Fitting a nanobody to an acidic face of a DUF2004 protein

A surface crowded with carboxylates is an awkward place to bind, because burying a charge costs it the water that stabilizes it. This site on a DUF2004 domain-containing protein from Alphaproteobacteria mixes many acidic side chains with greasy ones, across helices and strands. A partner has to accommodate both. All structures and binding outcomes here come from computation, not measurement.

Target sequence: MSIDERERDAREKIKALYGTPEGEFGPTLFVSHHKEELETDYWTDTYSTDAPTAEQILDSLVLVDTWSSEDDDNVDTYDFSLPNEATNYLLSARFEDGEVVEVSMES

Starting nanobody: QVQLVESGGGSVQAGGSLRLSCAASGTTFDISMMGWFRQAPGKEREGVAALNVQDGETYYADSVKGRFTVSLDNAKNTVYLQMNSLKPEDTALYYCAAQDPEDRIRVSVSSFDYWGQGTQVTVSA

Folding the sequences together gives this model.
Amino acid sequence: MSIDERERDAREKIKALYGTPEGEFGPTLFVSHHKEELETDYWTDTYSTDAPTAEQILDSLVLVDTWSSEDDDNVDTYDFSLPNEATNYLLSARFEDGEVVEVSMES
Amino acid sequence: QVQLVESGGGSVQAGGSLRLSCAASGTTFDISMMGWFRQAPGKEREGVAALNVQDGETYYADSVKGRFTVSLDNAKNTVYLQMNSLKPEDTALYYCAAQDPEDRIRVSVSSFDYWGQGTQVTVSA
């Protein structure tokens, strides 16, 4: 599976988890935390609204790193964050056997 | 090895309050995160609140924001969940959980290494 295919799968899983119990401490928390913590100017400058939807925010995530959770050559972790370096927090998707098995909010 | 013991569960009417406690033993301050999770019958376990032990940062599920408060008493190695304005939807088995130190703080259901046995909270209409 190519990096482009894994990036797409990670983005799809992140969106699928939003609003579910499994995604509560993951994509859902990431969105709600940043809506509370970031200033209104960030939202208007980046999204042209002071109240972007969760879909707008999750669609805008930027892949900022890929790495191995086992410190080997197997790249299994894809880190996403908000545009314009707005936060040190990441949404990190980890693969096992070609499937996303964890999405966590990390810092 | 970390052992977690919850207490404070019970039955209350909607609008009531409860305070859950979770005492950690077997380590002093080798934990990066402590948190509360809940599971209602037939549903998946979900995050409720979490606290970064090192810097005190707190995280809350949307459904409990403004009603629940997580806090830590370092002297007693005890984390609390103050639950106010309780609703029938809050009925669940509540688990305390803790996470070993890592290079990153991770806030996810699967990132917690130690779990208590749970304490039941029942909220009647």

Numbering runs sequentially along each chain, not by an antibody scheme. Every swap is in the nanobody, and target residues are marked as such. Each design is compared with the working design, the best so far.

Problem: What do p.Val109Pro and p.Ser110Gly do in the CDR3 loop?

Solution: They bring a large predicted loss. Val109 only grazes target Phe25, and proline finds no lasting partner. Glycine removes the hydroxyl that hydrogen bonds to target Glu102, while Val107 loses contact with target Leu29. The missing bond is a plausible cause.

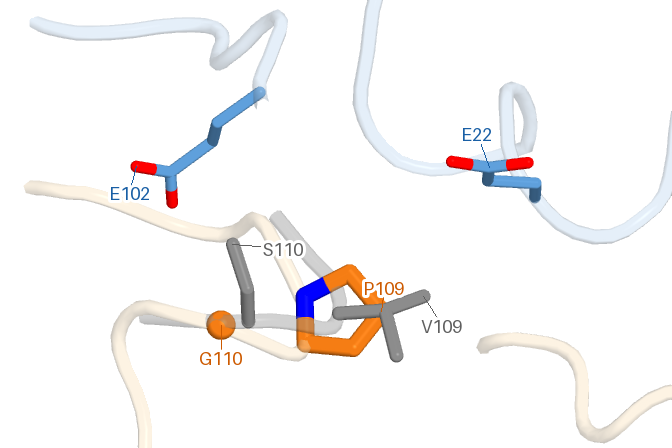
The p.Val109Pro and p.Ser110Gly swaps near target Glu22 and Glu102, with old side chains gray, new ones orange and target residues blue. In every panel, a dashed line is a polar contact in that particular model; the text counts only contacts that most of the models share.

Problem: How does the starting design take p.Tyr59Lys with p.Ser108Val?

Solution: Predicted binding is much weaker. Tyr59 in CDR2 rests against target Leu29 and Tyr89, hydrogen bonding to the latter, and Ser108 in CDR3 bonds to target Glu102. Both hydroxyls and an aromatic ring disappear, but the complex is too uncertain to show new contacts.

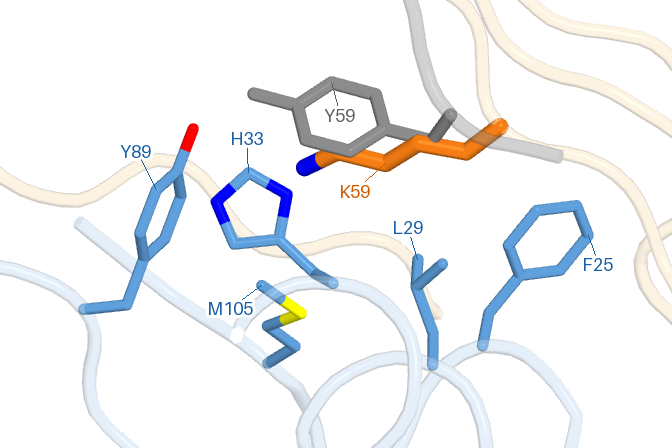
The p.Tyr59Lys swap with target Phe25, Leu29, His33, Tyr89 and Met105.

Problem: What follows from p.Arg106His and p.Val107Arg in CDR3?

Solution: The predicted effect is strongly negative. His106 hydrogen bonds to target Glu106 but lacks arginine's salt bridge to target Glu102. Arg107 bonds to target Ser104, Met105 and Ser107, yet gives up valine's contact with target Phe25 and Leu29. New polar bonds apparently cannot repay those losses.

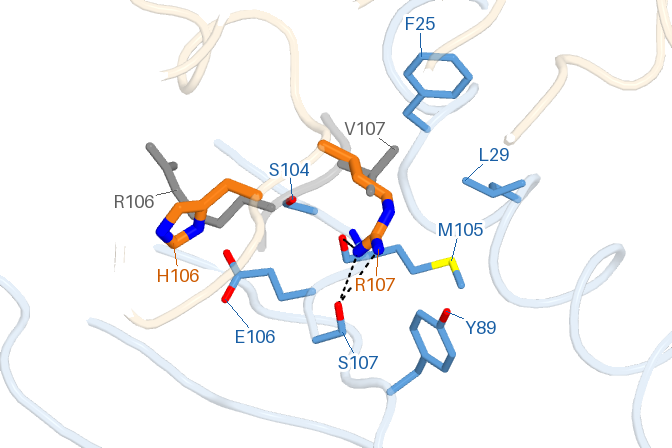
The p.Arg106His and p.Val107Arg swaps with target Phe25, Leu29, Tyr89 and Ser104 through Ser107.

Problem: How does CDR2 respond to p.Glu57Leu and p.Tyr59Phe?

Solution: The pair is predicted to be very harmful. Position 57 stays peripheral. Phe59 touches target Leu29, His33, Tyr89 and Met105, but cannot hydrogen bond to that tyrosine, and Arg106 loses its bridge to target Glu102. Broader ring contact seems a poor trade for these polar links.

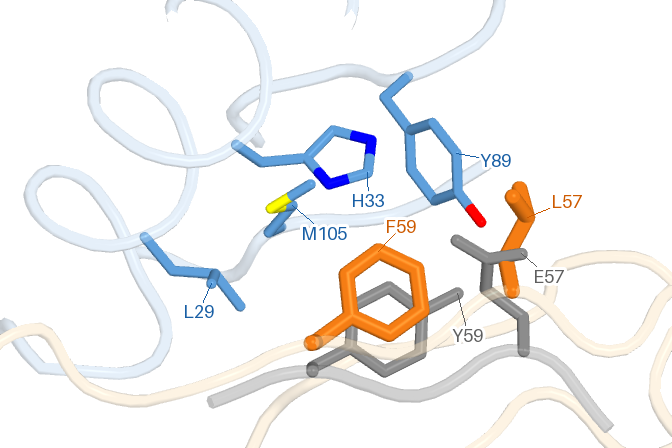
The p.Glu57Leu and p.Tyr59Phe swaps with target Leu29, His33, Tyr89 and Met105.

Problem: What about p.Tyr59Gln with p.Arg106Ala?

Solution: This design is predicted to be severely deleterious, and no reliable binding arrangement emerges. Glutamine can hydrogen bond but has no ring to lay against target Leu29 and Tyr89, while alanine cannot pair with target Glu102. Either change could be responsible.

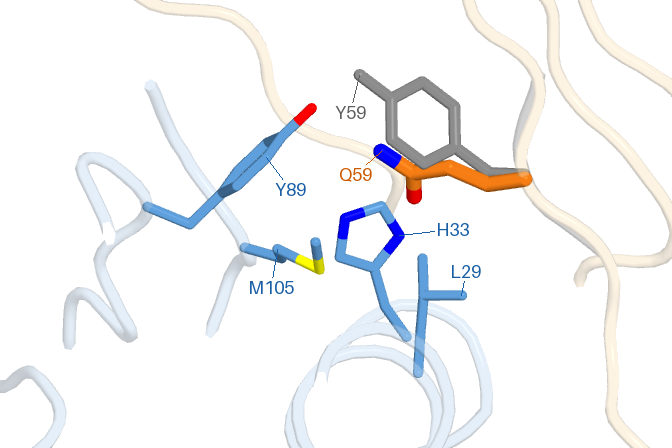
The p.Tyr59Gln swap, laid onto the earlier design's pose, with target Leu29, His33, Tyr89 and Met105.

Problem: Where do p.Arg106Gly and p.Ser108His leave the design?

Solution: Predicted binding is far weaker. Gly106 merely brushes the target, and His108 leans on target Glu102 and Ser104 without serine's hydrogen bond. Both positions thus lose their polar hold on that glutamate. Ala50 also leaves target Phe25, suggesting a wider shift.

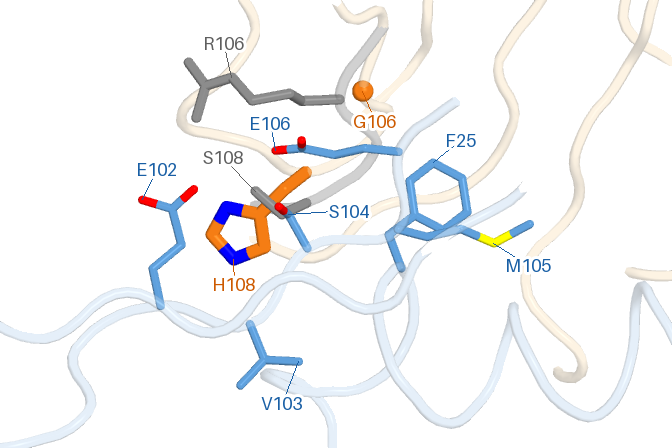
The p.Arg106Gly and p.Ser108His swaps with target Phe25 and Glu102 through Glu106.

Problem: What happens with p.Tyr59Pro and p.Val107Pro?

Solution: The result is a large predicted loss, with no trustworthy placement of the nanobody. Val107 pairs backbone to backbone with target Met105. Proline has no amide hydrogen and may disrupt that pairing, while at position 59 it removes the ring that meets target Leu29 and Tyr89.

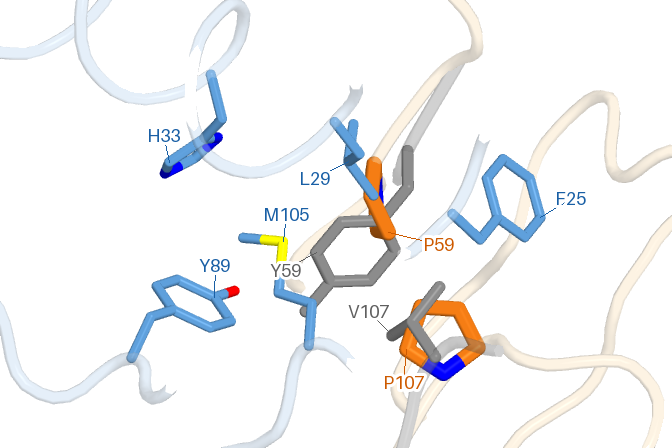
The p.Tyr59Pro and p.Val107Pro swaps with target Phe25, Leu29, His33, Tyr89 and Met105.

Problem: How do p.Tyr59Val and p.Ser111Pro fare?

Solution: They are predicted to be very harmful, and the docking is again unresolved. Valine lacks the reach and hydroxyl that tyrosine offers target Tyr89. Ser111 hardly meets target Glu102, although proline there could reshape CDR3.

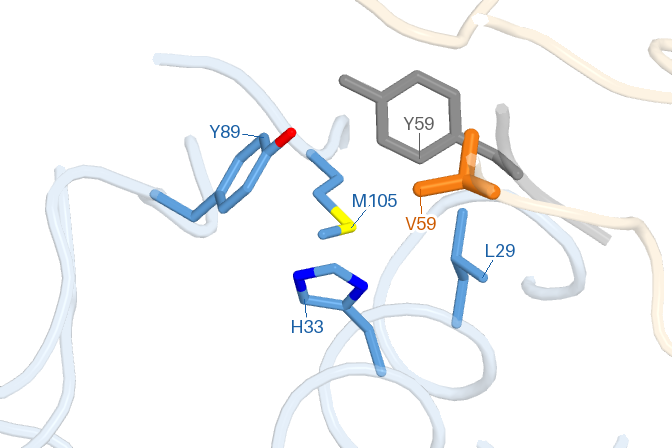
The p.Tyr59Val swap with target Leu29, His33, Tyr89 and Met105.

Problem: What comes of p.Val107Phe with p.Val109Pro?

Solution: The pair is predicted to be beneficial and becomes the working design. Phe107 keeps valine's backbone pairing and its contact with target Phe25 and Leu29, and extends its packing to target Tyr89 and Met105. Tyr59 also gains target His33. The larger ring probably fills this hydrophobic patch better, although Pro109, which has no stable contact, could help by stiffening the loop.

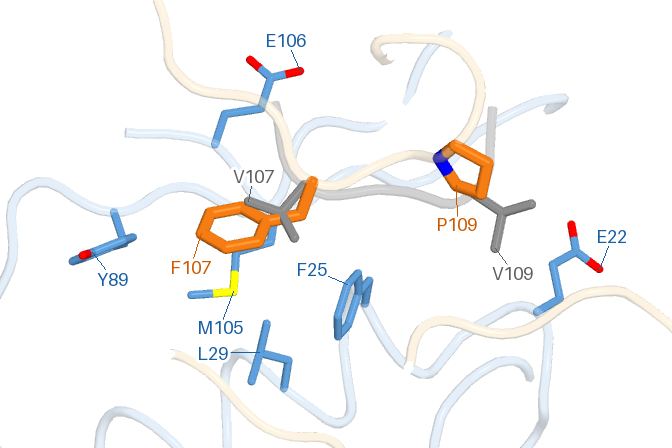
The p.Val107Phe and p.Val109Pro swaps with target Glu22, Phe25, Leu29, Tyr89, Met105 and Glu106.

Problem: How does the working design handle p.Ser108Pro and p.Ser110Val?

Solution: The predicted effect is sharply negative. Both serines hydrogen bond to target Glu102. Now Pro108 sits against target Phe25 and Val110 against the glutamate itself, probably leaving its charge beside hydrocarbon with neither hydroxyl to satisfy it.

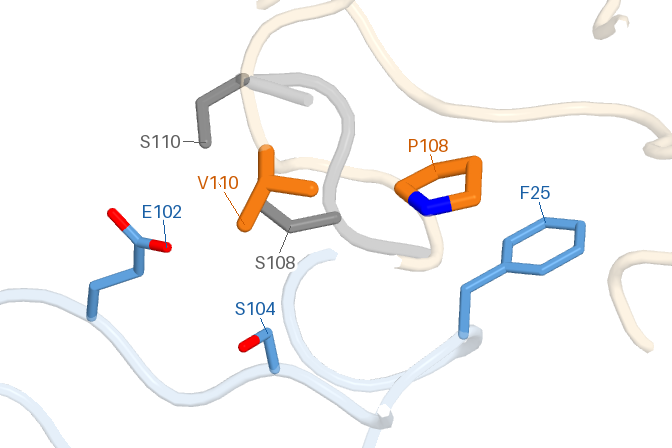
The p.Ser108Pro and p.Ser110Val swaps with target Phe25, Glu102 and Ser104.

Problem: What is the effect of p.Tyr59Phe with p.Ser110Glu?

Solution: Predicted binding is weaker. Phe59 keeps the ring contacts but loses the bond to target Tyr89, even as Glu57 picks up bonds to target His33 and Tyr89. Glu110 replaces a hydrogen bond to target Glu102 with a nearby like charge, which should repel.

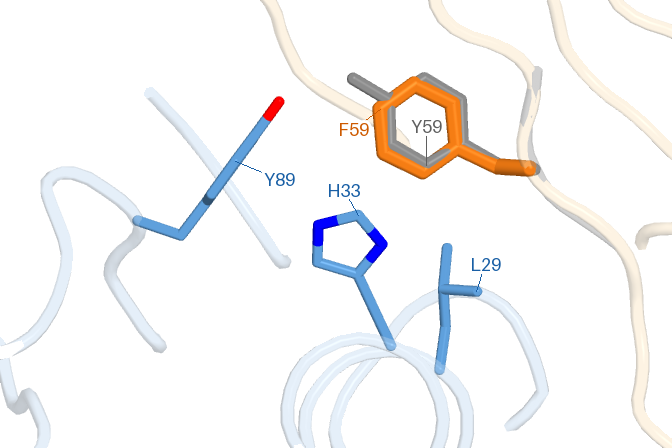
The p.Tyr59Phe swap with target Leu29, His33 and Tyr89.

Problem: What do p.Met33Leu in CDR1 and p.Ser108Gly in CDR3 change?

Solution: They give a predicted gain, and both join the working design. Position 33 has no persistent target contact either way. Gly108 surrenders the bond to target Glu102, but its backbone bonds to target Ser104, as does that of Phe107. The Ser110 backbone now bonds to target Glu102, and Tyr59 reaches target Met105, though Phe107 leaves target Tyr89. Glycine may let the loop settle closer to the strand, but an indirect contribution from Leu33 remains possible.

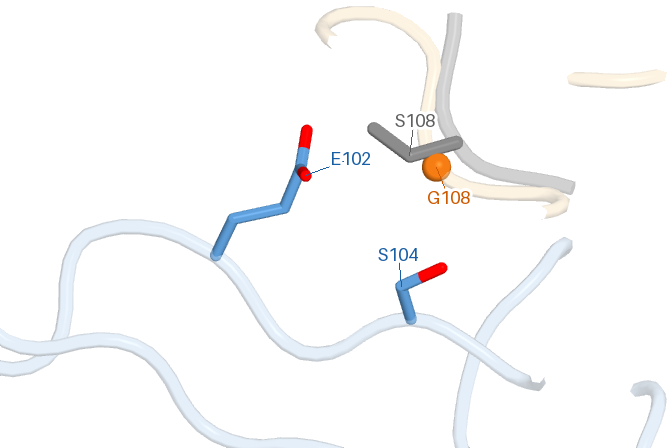
The p.Ser108Gly swap with target Glu102 and Ser104.

Problem: What results from p.Ile105Val and p.Ser110Gly in CDR3?

Solution: This design is predicted to be deleterious. Val105 keeps the backbone pairing with target Ser107 but loses isoleucine's packing there. Gly110 likewise keeps its backbone bond to target Glu102 but loses the hydroxyl's. Either loss might explain the outcome.

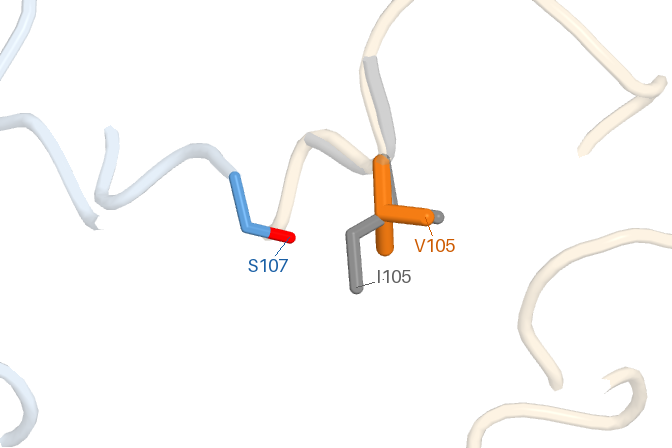
The p.Ile105Val swap with target Ser107.

Problem: How do p.Ile105Met and p.Phe107Val compare with the working design?

Solution: They bring a large predicted loss. Met105 in the nanobody keeps only its backbone pairing with target Ser107. Val107 still touches target Phe25 but loses packing with target Leu29 and Met105. The loop's backbone bonds to target Ser104 vanish, as does the salt bridge Arg106 has been making to target Glu106. The ring may help seat the whole loop, though its effect is not isolated.

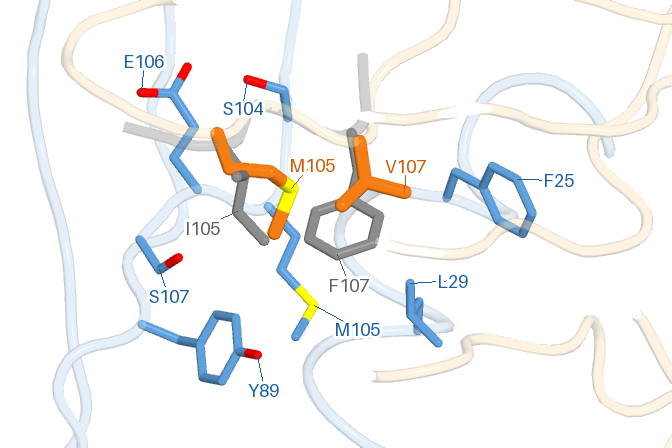
The p.Ile105Met and p.Phe107Val swaps with target Phe25, Leu29, Tyr89 and Ser104 through Ser107.

Problem: What happens with p.Tyr59Leu and p.Pro109Tyr?

Solution: Predicted binding is much weaker. Leu59 retains target Leu29 and His33 but loses target Tyr89 and Met105, and Phe107 slips off target Leu29. Tyr109, like proline, only skims target Glu102. Thinner coverage of the hydrophobic patch is a likely explanation.

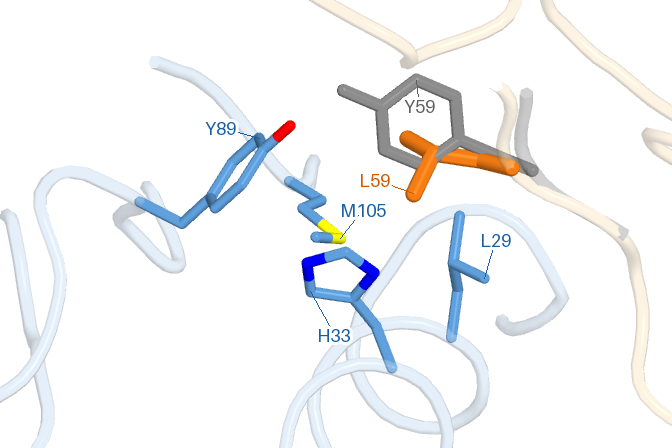
The p.Tyr59Leu swap with target Leu29, His33, Tyr89 and Met105.

Problem: What do p.Met34Phe in CDR1 and p.Ile105Val do together?

Solution: They are predicted to be neutral, and the working design stays unchanged. Position 34 makes no lasting target contact before or after, and Val105 again keeps its backbone pairing while shedding side-chain contact with target Ser107. Unless Phe34 compensates, valine is harmless here, which points to p.Ser110Gly as the cause of the earlier loss when those two were combined.

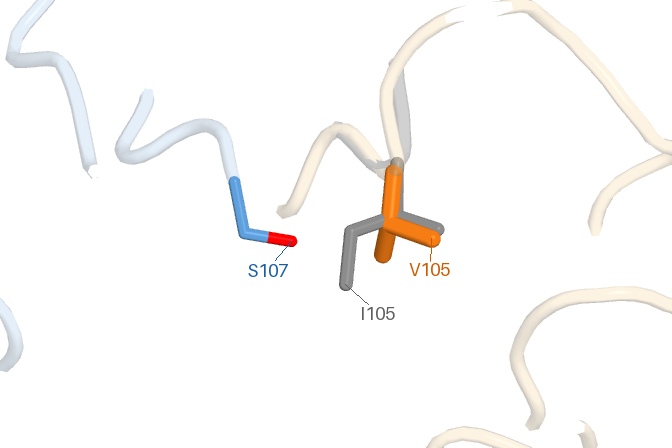
The p.Ile105Val swap with target Ser107.

The best design carries p.Met33Leu, p.Val107Phe, p.Ser108Gly and p.Val109Pro. It shows a large predicted gain over the start, with a confidently modelled interface.

Final nanobody: QVQLVESGGGSVQAGGSLRLSCAASGTTFDISLMGWFRQAPGKEREGVAALNVQDGETYYADSVKGRFTVSLDNAKNTVYLQMNSLKPEDTALYYCAAQDPEDRIRFGPSSFDYWGQGTQVTVSA

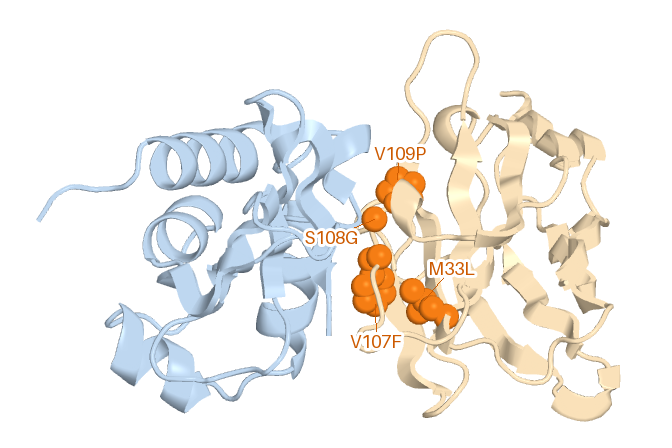
The whole final complex, with the target pale blue, the nanobody pale orange and side chains that differ from the start as orange spheres.

The predictions favor aromatic coverage of the target's hydrophobic patch. Nanobody Phe107 covers target Phe25, Leu29 and Met105, while Tyr59 lies against target Leu29, His33, Tyr89 and Met105 and hydrogen bonds to the tyrosine. Every design that replaces Tyr59 fares worse, although always alongside another swap. Framework Phe37 and CDR2 Ala50 add contact with target Phe25.

They also favor a CDR3 backbone bonded along target Ser104, Met105 and Ser107, with glycine at nanobody position 108 and isoleucine or valine at 105. The acids call for positive charges and hydrogen bond donors: nanobody Arg104 pairs with target Asp79 and Glu106, Arg106 with target Glu106, Lys65 with target Glu36, and the Ser110 hydroxyl with target Glu102. Because the swaps come in pairs, the things to avoid are inferences: losing Tyr59 or Arg106, charge or proline at 107, bulk at 108, and an acid or a missing hydroxyl at 110.